# Changing a minibinder against a DUF4352 domain-containing protein

The target is a DUF4352 domain-containing protein from Halobacteria.

Target sequence: MKRRTVLGMAATVCGTVAAGCLGSTVAGDVVRNETPLELSHDYEIQGTPSGTRVVVDVTAKNGGESPITPDGRVPQLSCAFLNESEETLHQSGVQPVEPIDVSETASFEFSLGTRVDEVTRYELGVDWIDA

Starting binder, 66 residues: MRILRIIRARKSAVSRPFYQSYYRRLKREMRARGLGNKKIYLQIANPEDDPESDEVYLIFKYNDAD

Computed backbone of the complex, before any changes:
Amino acid sequence: MKRRTVLGMAATVCGTVAAGCLGSTVAGDVVRNETPLELSHDYEIQGTPSGTRVVVDVTAKNGGESPITPDGRVPQLSCAFLNESEETLHQSGVQPVEPIDVSETASFEFSLGTRVDEVTRYELGVDWIDA
Amino acid sequence: MRILRIIRARKSAVSRPFYQSYYRRLKREMRARGLGNKKIYLQIANPEDDPESDEVYLIFKYNDAD
């Protein structure tokens, strides 16, 4: 996948109101994906009684021609939240433990409830890992 | 996504045999509840309040969307 190719393909920008003025928004990119997974993503800022959370929703589709079986290498979808200095504030990843059929889609949530006012960017990556 | 189980473990203890044993038990429980057609996913996350911890959370989830 070309770097930043998702910019044109990540048309799921609804809910990006506004505050797009002046660095009050969070930028999101797919920075790495050598797998047949196709991603779309968006984020929102959620208020809760315990505070504010940034929540990234990612939909992944197996756009390949065969099922992905988790008996060797599996794709791990990771999300890193970064501050203005590009320091990683938090990271997590999700991986299958069952086969992913051709054209199957699944949606995942990545969130952070600490230091939310420092978050300026999230980066998504899909890597093959030894399962 | 619905959470089935959260496990806190040392990073060094996380291995495929480790989480596969949990997966197999959870899948049996789901089949017993009539949810055998739902796929389980594993999320591995650093603690939000201590990102330098030597522990992680293993979060088993399934998609309950129809």
């Amino acid at each position: 996948m070309k770097r930043r190719t998702v910019l044109g393909m990540a048309a799921t920008v609804c809910g990006t109101v506004a505050a797009g003025c002046l660095g009050s928004t969070v930028a999101g990119d797919v920075v790495r994906n050598e797998t047949p997974l196709e991603l779309s993503h968006d984020y929102e800022i959620q208020g809760t009684p315990s505070g504010t959370r940034v929540v990234v929703d990612v939909t992944a589709k197996n756009g390949g021609e065969s099922p992905i079986t988790p008996d060797g290498r599996v794709p791990q979808l990771s999300c890193a939240f970064l501050n203005e200095s590009e320091e990683t504030l938090h990271q997590s990843g999700v991986q299958p433990v069952e086969p992913i059929d051709v054209s199957e889609t699944a949606s995942f949530e990545f969130s952070l409830g600490t230091r939310v006012d420092e978050v300026t960017r999230y980066e998504l990556g899909v890597d093959w890992i030894d399962a | 996504m619905r959470i089935l189980r959260i496990i806190r473990a040392r990073k060094s203890a996380v291995s495929r045999p480790f989480y596969q044993s949990y997966y197999r038990r959870l899948k049996r429980e789901m089949r017993a509840r009539g949810l055998g057609n739902k796929k389980i996913y594993l999320q591995i996350a650093n603690p939000e309040d201590d990102p330098e911890s030597d522990e992680v959370y293993l979060i088993f989830k399934y998609n309950d969307a129809d």

All structures and binding outcomes here were predicted by computer, not measured.

## Step 1: Ile44 to Val and Glu48 to Ser

Changing the binder's Ile44 to Val and Glu48 to Ser sent predicted binding sharply down. Ile44, in strand 2, had paired its backbone with target Gly93. Glu48, in the following loop, had formed a salt bridge with target Arg53, lain against His90 and Leu112, and hydrogen-bonded with Gly113 and Thr114. The variant could not be placed reliably on the target, so its contacts offered no explanation, and both changes were dropped.

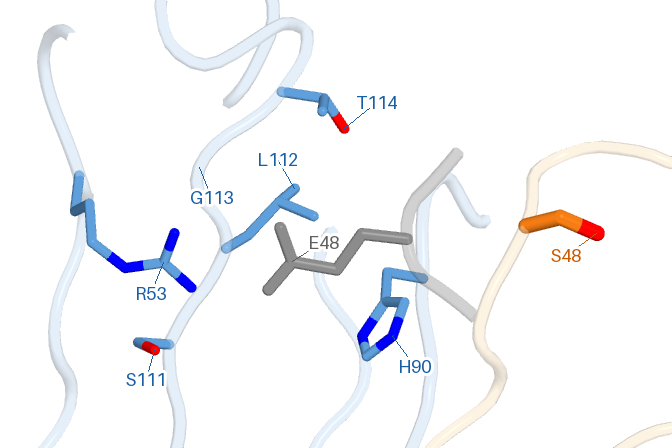
Glu48 to Ser, overlaid on the earlier pose near target Arg53, His90 and Leu112, with the old side chain gray, the new one orange and target residues blue. The close-ups each come from a single predicted structure, whose polar contacts are dashed; a bond that most other predictions lack is treated as absent in the text.

## Step 2: Leu42 to Phe

Leu42 to Phe likely disfavored complex formation, and strongly. This strand 2 position kept its backbone pairing with target Gln95, but the ring rested on target Val97, whereas leucine had rested on Gln95. The binder's Arg16 and Asn46 gained contacts, while its Met1 left target Phe108. The bulkier ring may have shifted the fit, and leucine stayed.

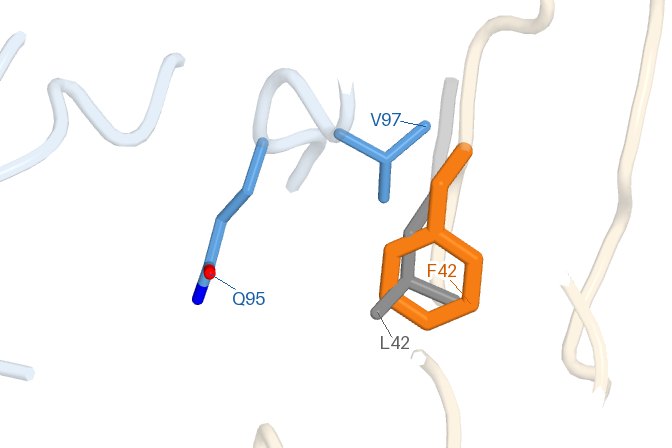
Leu42 to Phe, with target Gln95 and Val97.

## Step 3: Met1 to Gln

In a word, the prediction for Met1 to Gln was "better". Both versions of this terminal residue lay against target Phe108, but the binder's Asn63 now hydrogen-bonded to the backbone of target Ser107. A polar amide may suit this chain end better than methionine does. The variant became the best design so far.

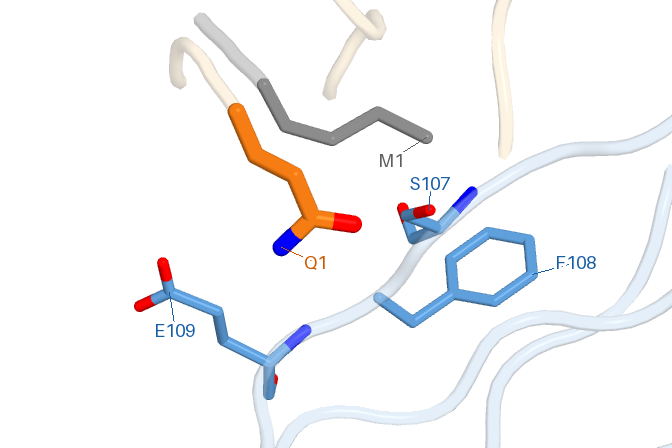
Met1 to Gln, with target Ser107, Phe108 and Glu109.

## Step 4: Asn46 to Arg

With Asn46 changed to Arg, the target was predicted to be engaged less well than by the best design so far. In the loop after strand 2, Asn46 had by now made backbone hydrogen bonds with both target His90 and Gln91. Arginine kept only the His90 bond, perhaps because its long side chain disturbed the loop. Asparagine was retained.

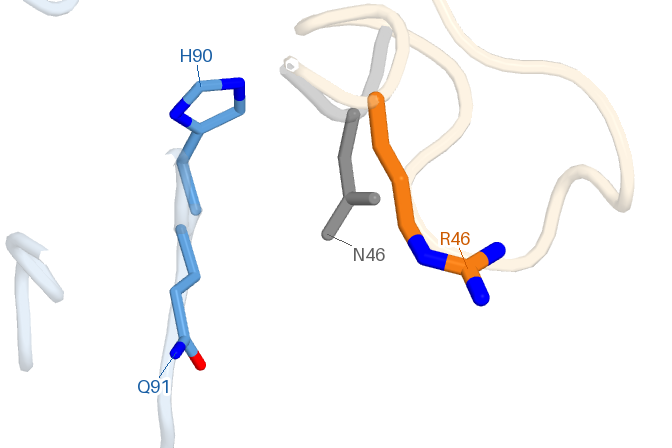
Asn46 to Arg, with target His90 and Gln91.

## Step 5: Tyr19 to His and Ile40 to Asp

Predicted binding fell steeply with Tyr19 to His and Ile40 to Asp. Tyr19, on helix 1, had hydrogen-bonded to target Gln95 and touched Val97; histidine did neither. Asp40, in the loop before strand 2, still touched Val97, but put a negative charge beside target Glu98, where isoleucine had made a backbone hydrogen bond. The binder's Lys39 also lost its salt bridge to target Asp101. Either change could have been costly, and neither was kept.

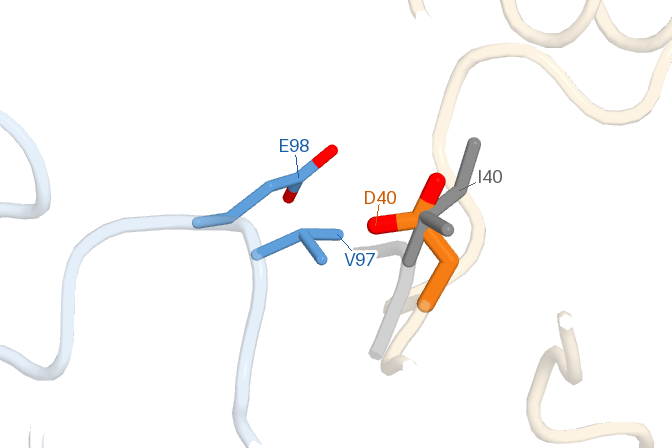
Ile40 to Asp, with target Val97 and Glu98.

## Step 6: Tyr19 to Gln and Asn46 to Asp

Together, Tyr19 to Gln and Asn46 to Asp likely disfavored the complex. Asp46 preserved the backbone bonds to target His90 and Gln91. Gln19, however, lost tyrosine's hold on target Gln95 and Val97, and the binder's Ile40 slipped off Val97. The contacts pointed toward the missing tyrosine, though the pair could not be separated. Both were discarded.

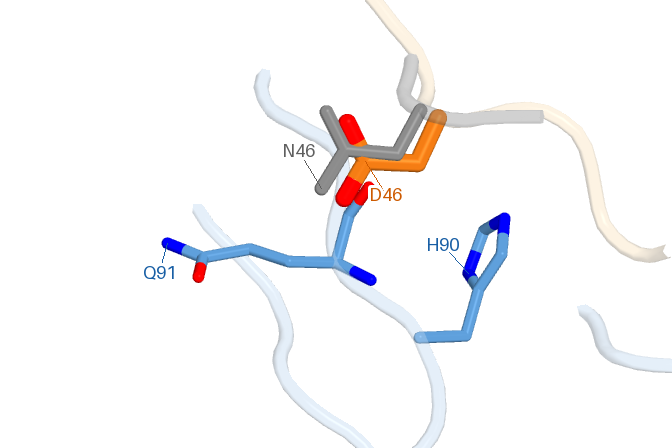
Asn46 to Asp, with target His90 and Gln91.

## Step 7: Lys61 to Ile

Lys61 to Ile could be summed up as a predicted improvement. In strand 3, lysine had only grazed target Glu109, whereas isoleucine settled against target Phe108. The binder's Tyr41 gained contact with target Pro96, and its Gln43 traded a hydrogen bond with target Ser92 for one with the Glu109 backbone. A branched hydrophobic side chain probably suited the aromatic ring, and this became the best design so far.

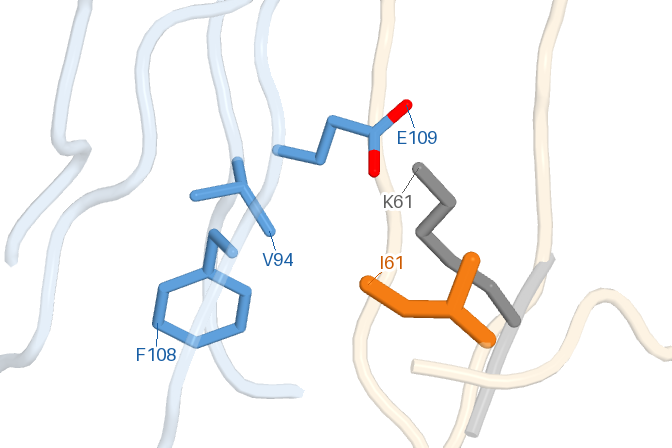
Lys61 to Ile, with target Val94, Phe108 and Glu109.

## Step 8: Glu48 to Tyr and Asn63 to His

With Glu48 to Tyr and Asn63 to His in place, modelled engagement was far poorer than for the best design so far. Tyr48 lay against target His90, Leu112 and Thr114 and hydrogen-bonded to Ser111, but gave up the Arg53 salt bridge and the bonds to Gly113 and Thr114. His63, in the final loop, kept its bond to target Ser107 but left Ala106. The lost charge was a plausible cause, though not an isolated one, and both changes were set aside.

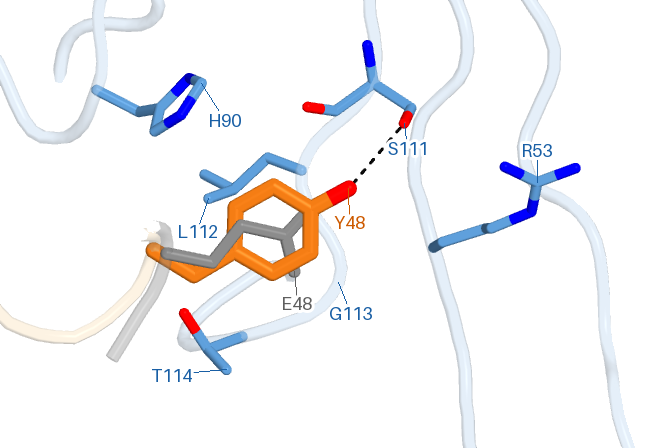
Glu48 to Tyr, with target Arg53, His90, Ser111 and Leu112.

## Step 9: Glu48 to Ala

Changing only Glu48 to Ala lowered predicted binding. Alanine merely brushed target His90, Leu112 and Thr114, with no salt bridge or hydrogen bonds. Farther away, the binder's Tyr19 lost its bond to target Gln95. This single change suggested that glutamate's reach and charge helped anchor the loop, and Glu48 stayed.

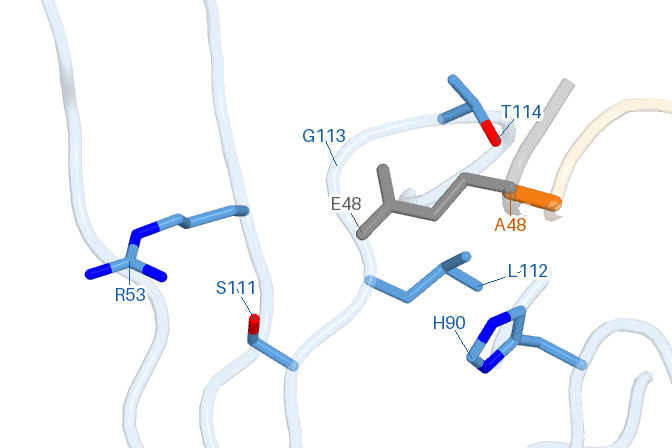
Glu48 to Ala, with target Arg53, His90, Leu112 and Thr114.

## Step 10: Tyr23 to Ile and Leu42 to Phe

Tyr23 to Ile with Leu42 to Phe likely made complex formation less favorable. On helix 1, Tyr23 had covered target Val97 and Glu98, while isoleucine reached only Val97. Phe42 this time kept leucine's contacts with target Gln95, but the binder's Gln43 lost its bond to target Glu109. Since Phe42 had already fared poorly alone, the decline could not be pinned on Ile23. Neither was carried forward.

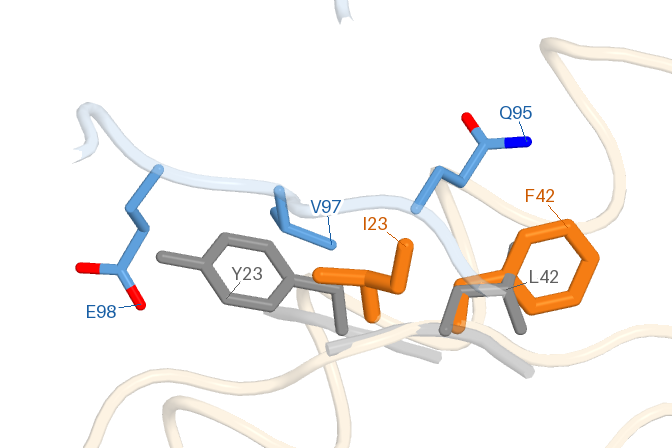
Leu42 to Phe and Tyr23 to Ile, with target Gln95, Val97 and Glu98.

## Step 11: Pro47 to Gln and Glu48 to Lys

The short verdict on Pro47 to Gln with Glu48 to Lys was a much worse prediction. Gln47 lost proline's faint touch on target His90. Lys48 only skimmed His90 and Thr114, and the binder's Asn46 lost its bond to His90. Lysine cannot form a salt bridge with target Arg53, and removing proline may also have loosened the loop. Both changes were dropped.

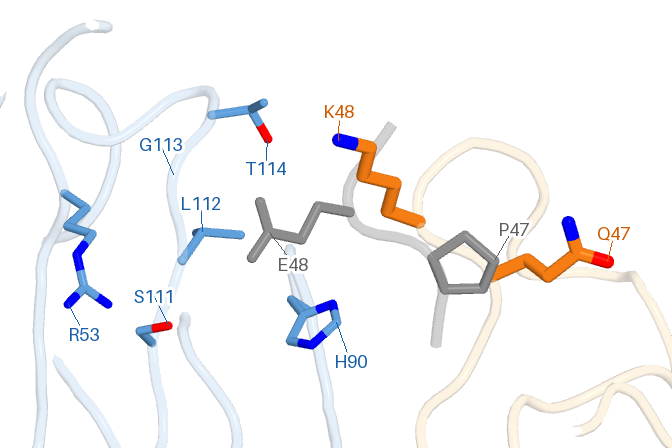
Glu48 to Lys and Pro47 to Gln, with target Arg53, His90 and Thr114.

## Step 12: Gln20 to Met and Ile44 to His

With Gln20 to Met and Ile44 to His, the binder was predicted to engage the target better than the best design so far. Position 20, on helix 1, made no lasting target contact before or after, and His44 kept isoleucine's backbone pairing with target Gly93. The contacts did not explain the gain, and neither change could be credited alone. Both were carried forward.

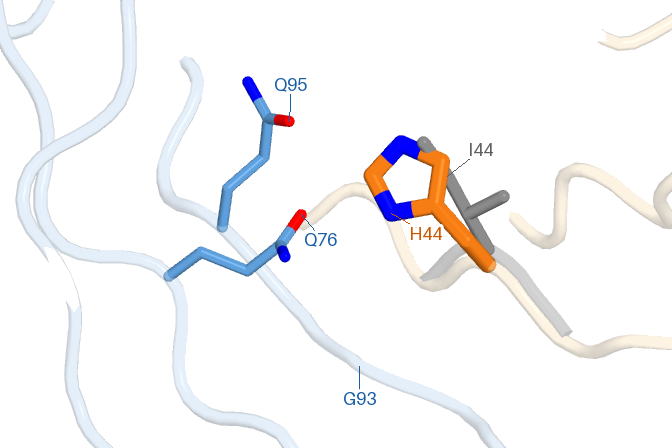
Ile44 to His, with target Gln76, Gly93 and Gln95.

## Step 13: Asp66 to Asn

Predicted binding stayed about level when Asp66 became Asn. Neither version of the binder's last residue held on to the target, so its charge seemed to matter little. Aspartate was left in place.

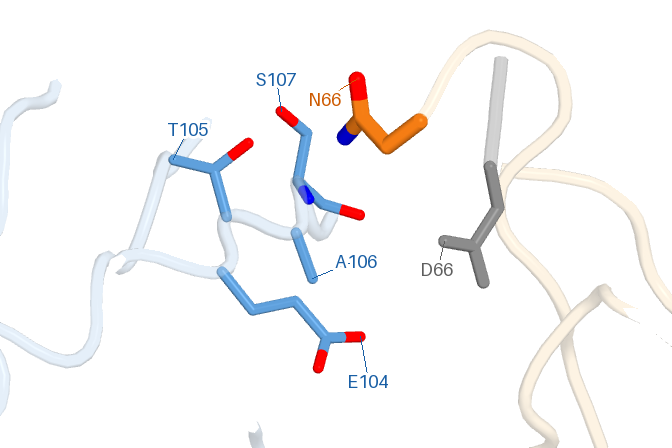
Asp66 to Asn, with target Glu104, Thr105, Ala106 and Ser107.

## Step 14: Gln1 to Tyr

Gln1 to Tyr likely worked strongly against complex formation. By this point, Gln1 lay against target Glu109 and hydrogen-bonded to its backbone. Tyrosine touched both Phe108 and Glu109 but lacked that bond. As with methionine, a more hydrophobic side chain seemed a poorer match than the amide, and glutamine remained.

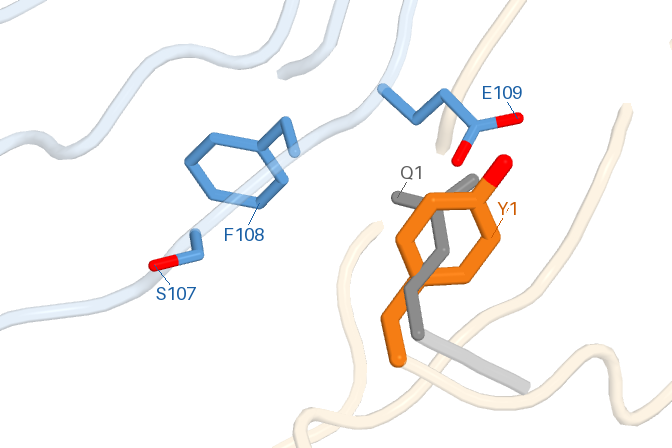
Gln1 to Tyr, with target Ser107, Phe108 and Glu109.

## Step 15: Tyr19 to Pro

For Tyr19 to Pro, the prediction came down to "far worse". The hydrogen bond to target Gln95 disappeared, and the binder's Arg16 came away from target Ala131. Like histidine and glutamine, proline failed to reach the target, and it may also have distorted helix 1. Tyrosine was kept.

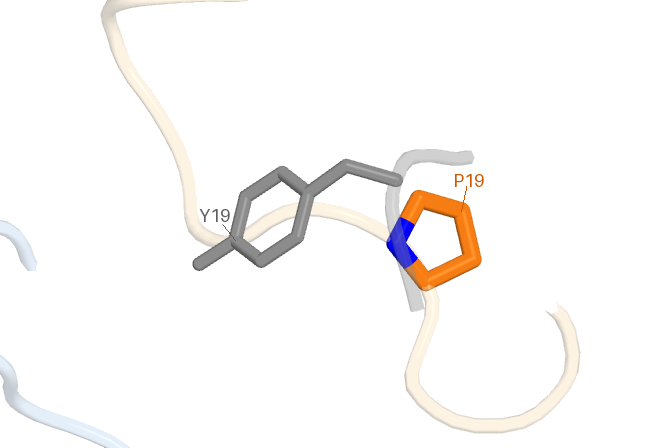
Tyr19 to Pro, with the old binder overlaid on the new pose and no target residue near enough to draw.

## Step 16: Glu48 to Leu

With Glu48 changed to Leu, modelled engagement fell below that of the best design so far. Leucine kept none of glutamate's contacts, and the binder's Asn46 lost its bonds to target His90 and Gln91. New contacts, including one from binder Asp49 to His90, did not compensate. Bulk without negative charge apparently could not hold this loop, so Glu48 stayed.

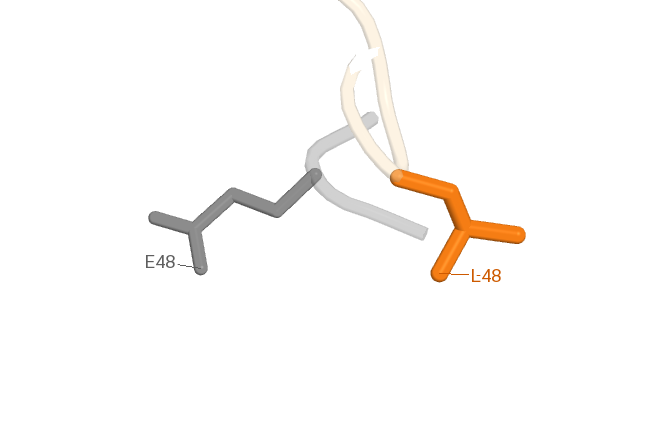
Glu48 to Leu, with the old binder overlaid on the new pose and no target residue within drawing range.

## Step 17: Asn37 to His

Changing Asn37 to His left predicted binding roughly where it was. This loop position had no persistent contact with the target in either form, which probably explained the indifference. The change was not adopted.

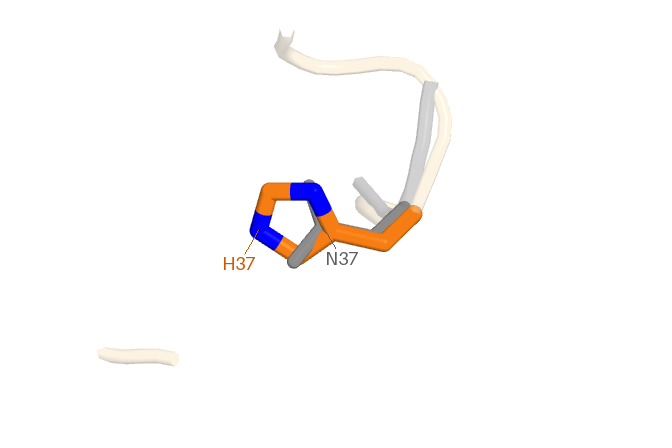
Asn37 to His, with no target residue close enough to show.

## Step 18: Tyr41 to His

Tyr41 to His likely disfavored the complex by a wide margin. From strand 2, tyrosine had spanned target Pro96, Ala106 and Phe108, whereas histidine touched only Phe108. The smaller, more polar ring presumably left part of this hydrophobic patch uncovered, and tyrosine was retained.

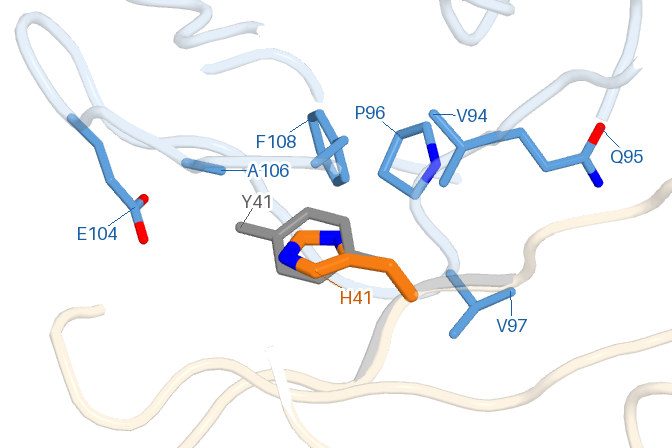
Tyr41 to His, with target Pro96, Ala106 and Phe108.

## The final design

The best design overall came from step 12 and carried Met1 to Gln, Gln20 to Met, Ile44 to His and Lys61 to Ile. Its predicted binding was far better than the starting binder's, and its interface was modelled with confidence.

Final sequence: QRILRIIRARKSAVSRPFYMSYYRRLKREMRARGLGNKKIYLQHANPEDDPESDEVYLIFIYNDAD

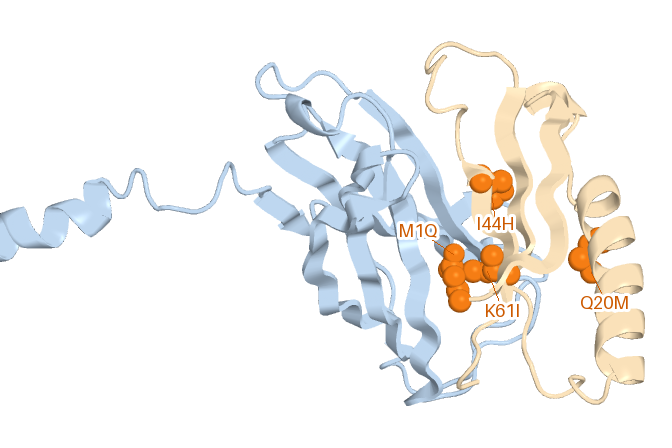
The whole final complex, with the target pale blue, the binder pale orange and the side chains that differ from the start as orange spheres.

## What this target wants from a binder

The predictions favored a binder whose strand 2 and following loop paired along the target's backbone, with binder Leu42, His44 and Asn46 meeting Gln95, Gly93 and Gln91. Beside that pairing, they favored hydrophobic cover for target Phe108 and its neighbors, from a large aromatic ring at binder position 41 and a branched side chain at 61.

Polar groups secured the edges in the models: binder Glu48 against target Arg53, Tyr19 reaching target Gln95, and Gln1 bonding to target Glu109. Binder Lys27 and Lys39 complemented the target's acidic Glu98, Asp101 and Glu104, though neither lysine was varied.

The predictions argued against replacing the binder's Glu48, Tyr19 or Tyr41, and against Tyr at position 1, Phe at 42 or Arg at 46. An acid at position 40, beside target Glu98, also looked unfavorable, but was tried only in a pair. The changes at binder positions 37 and 66 made little predicted difference.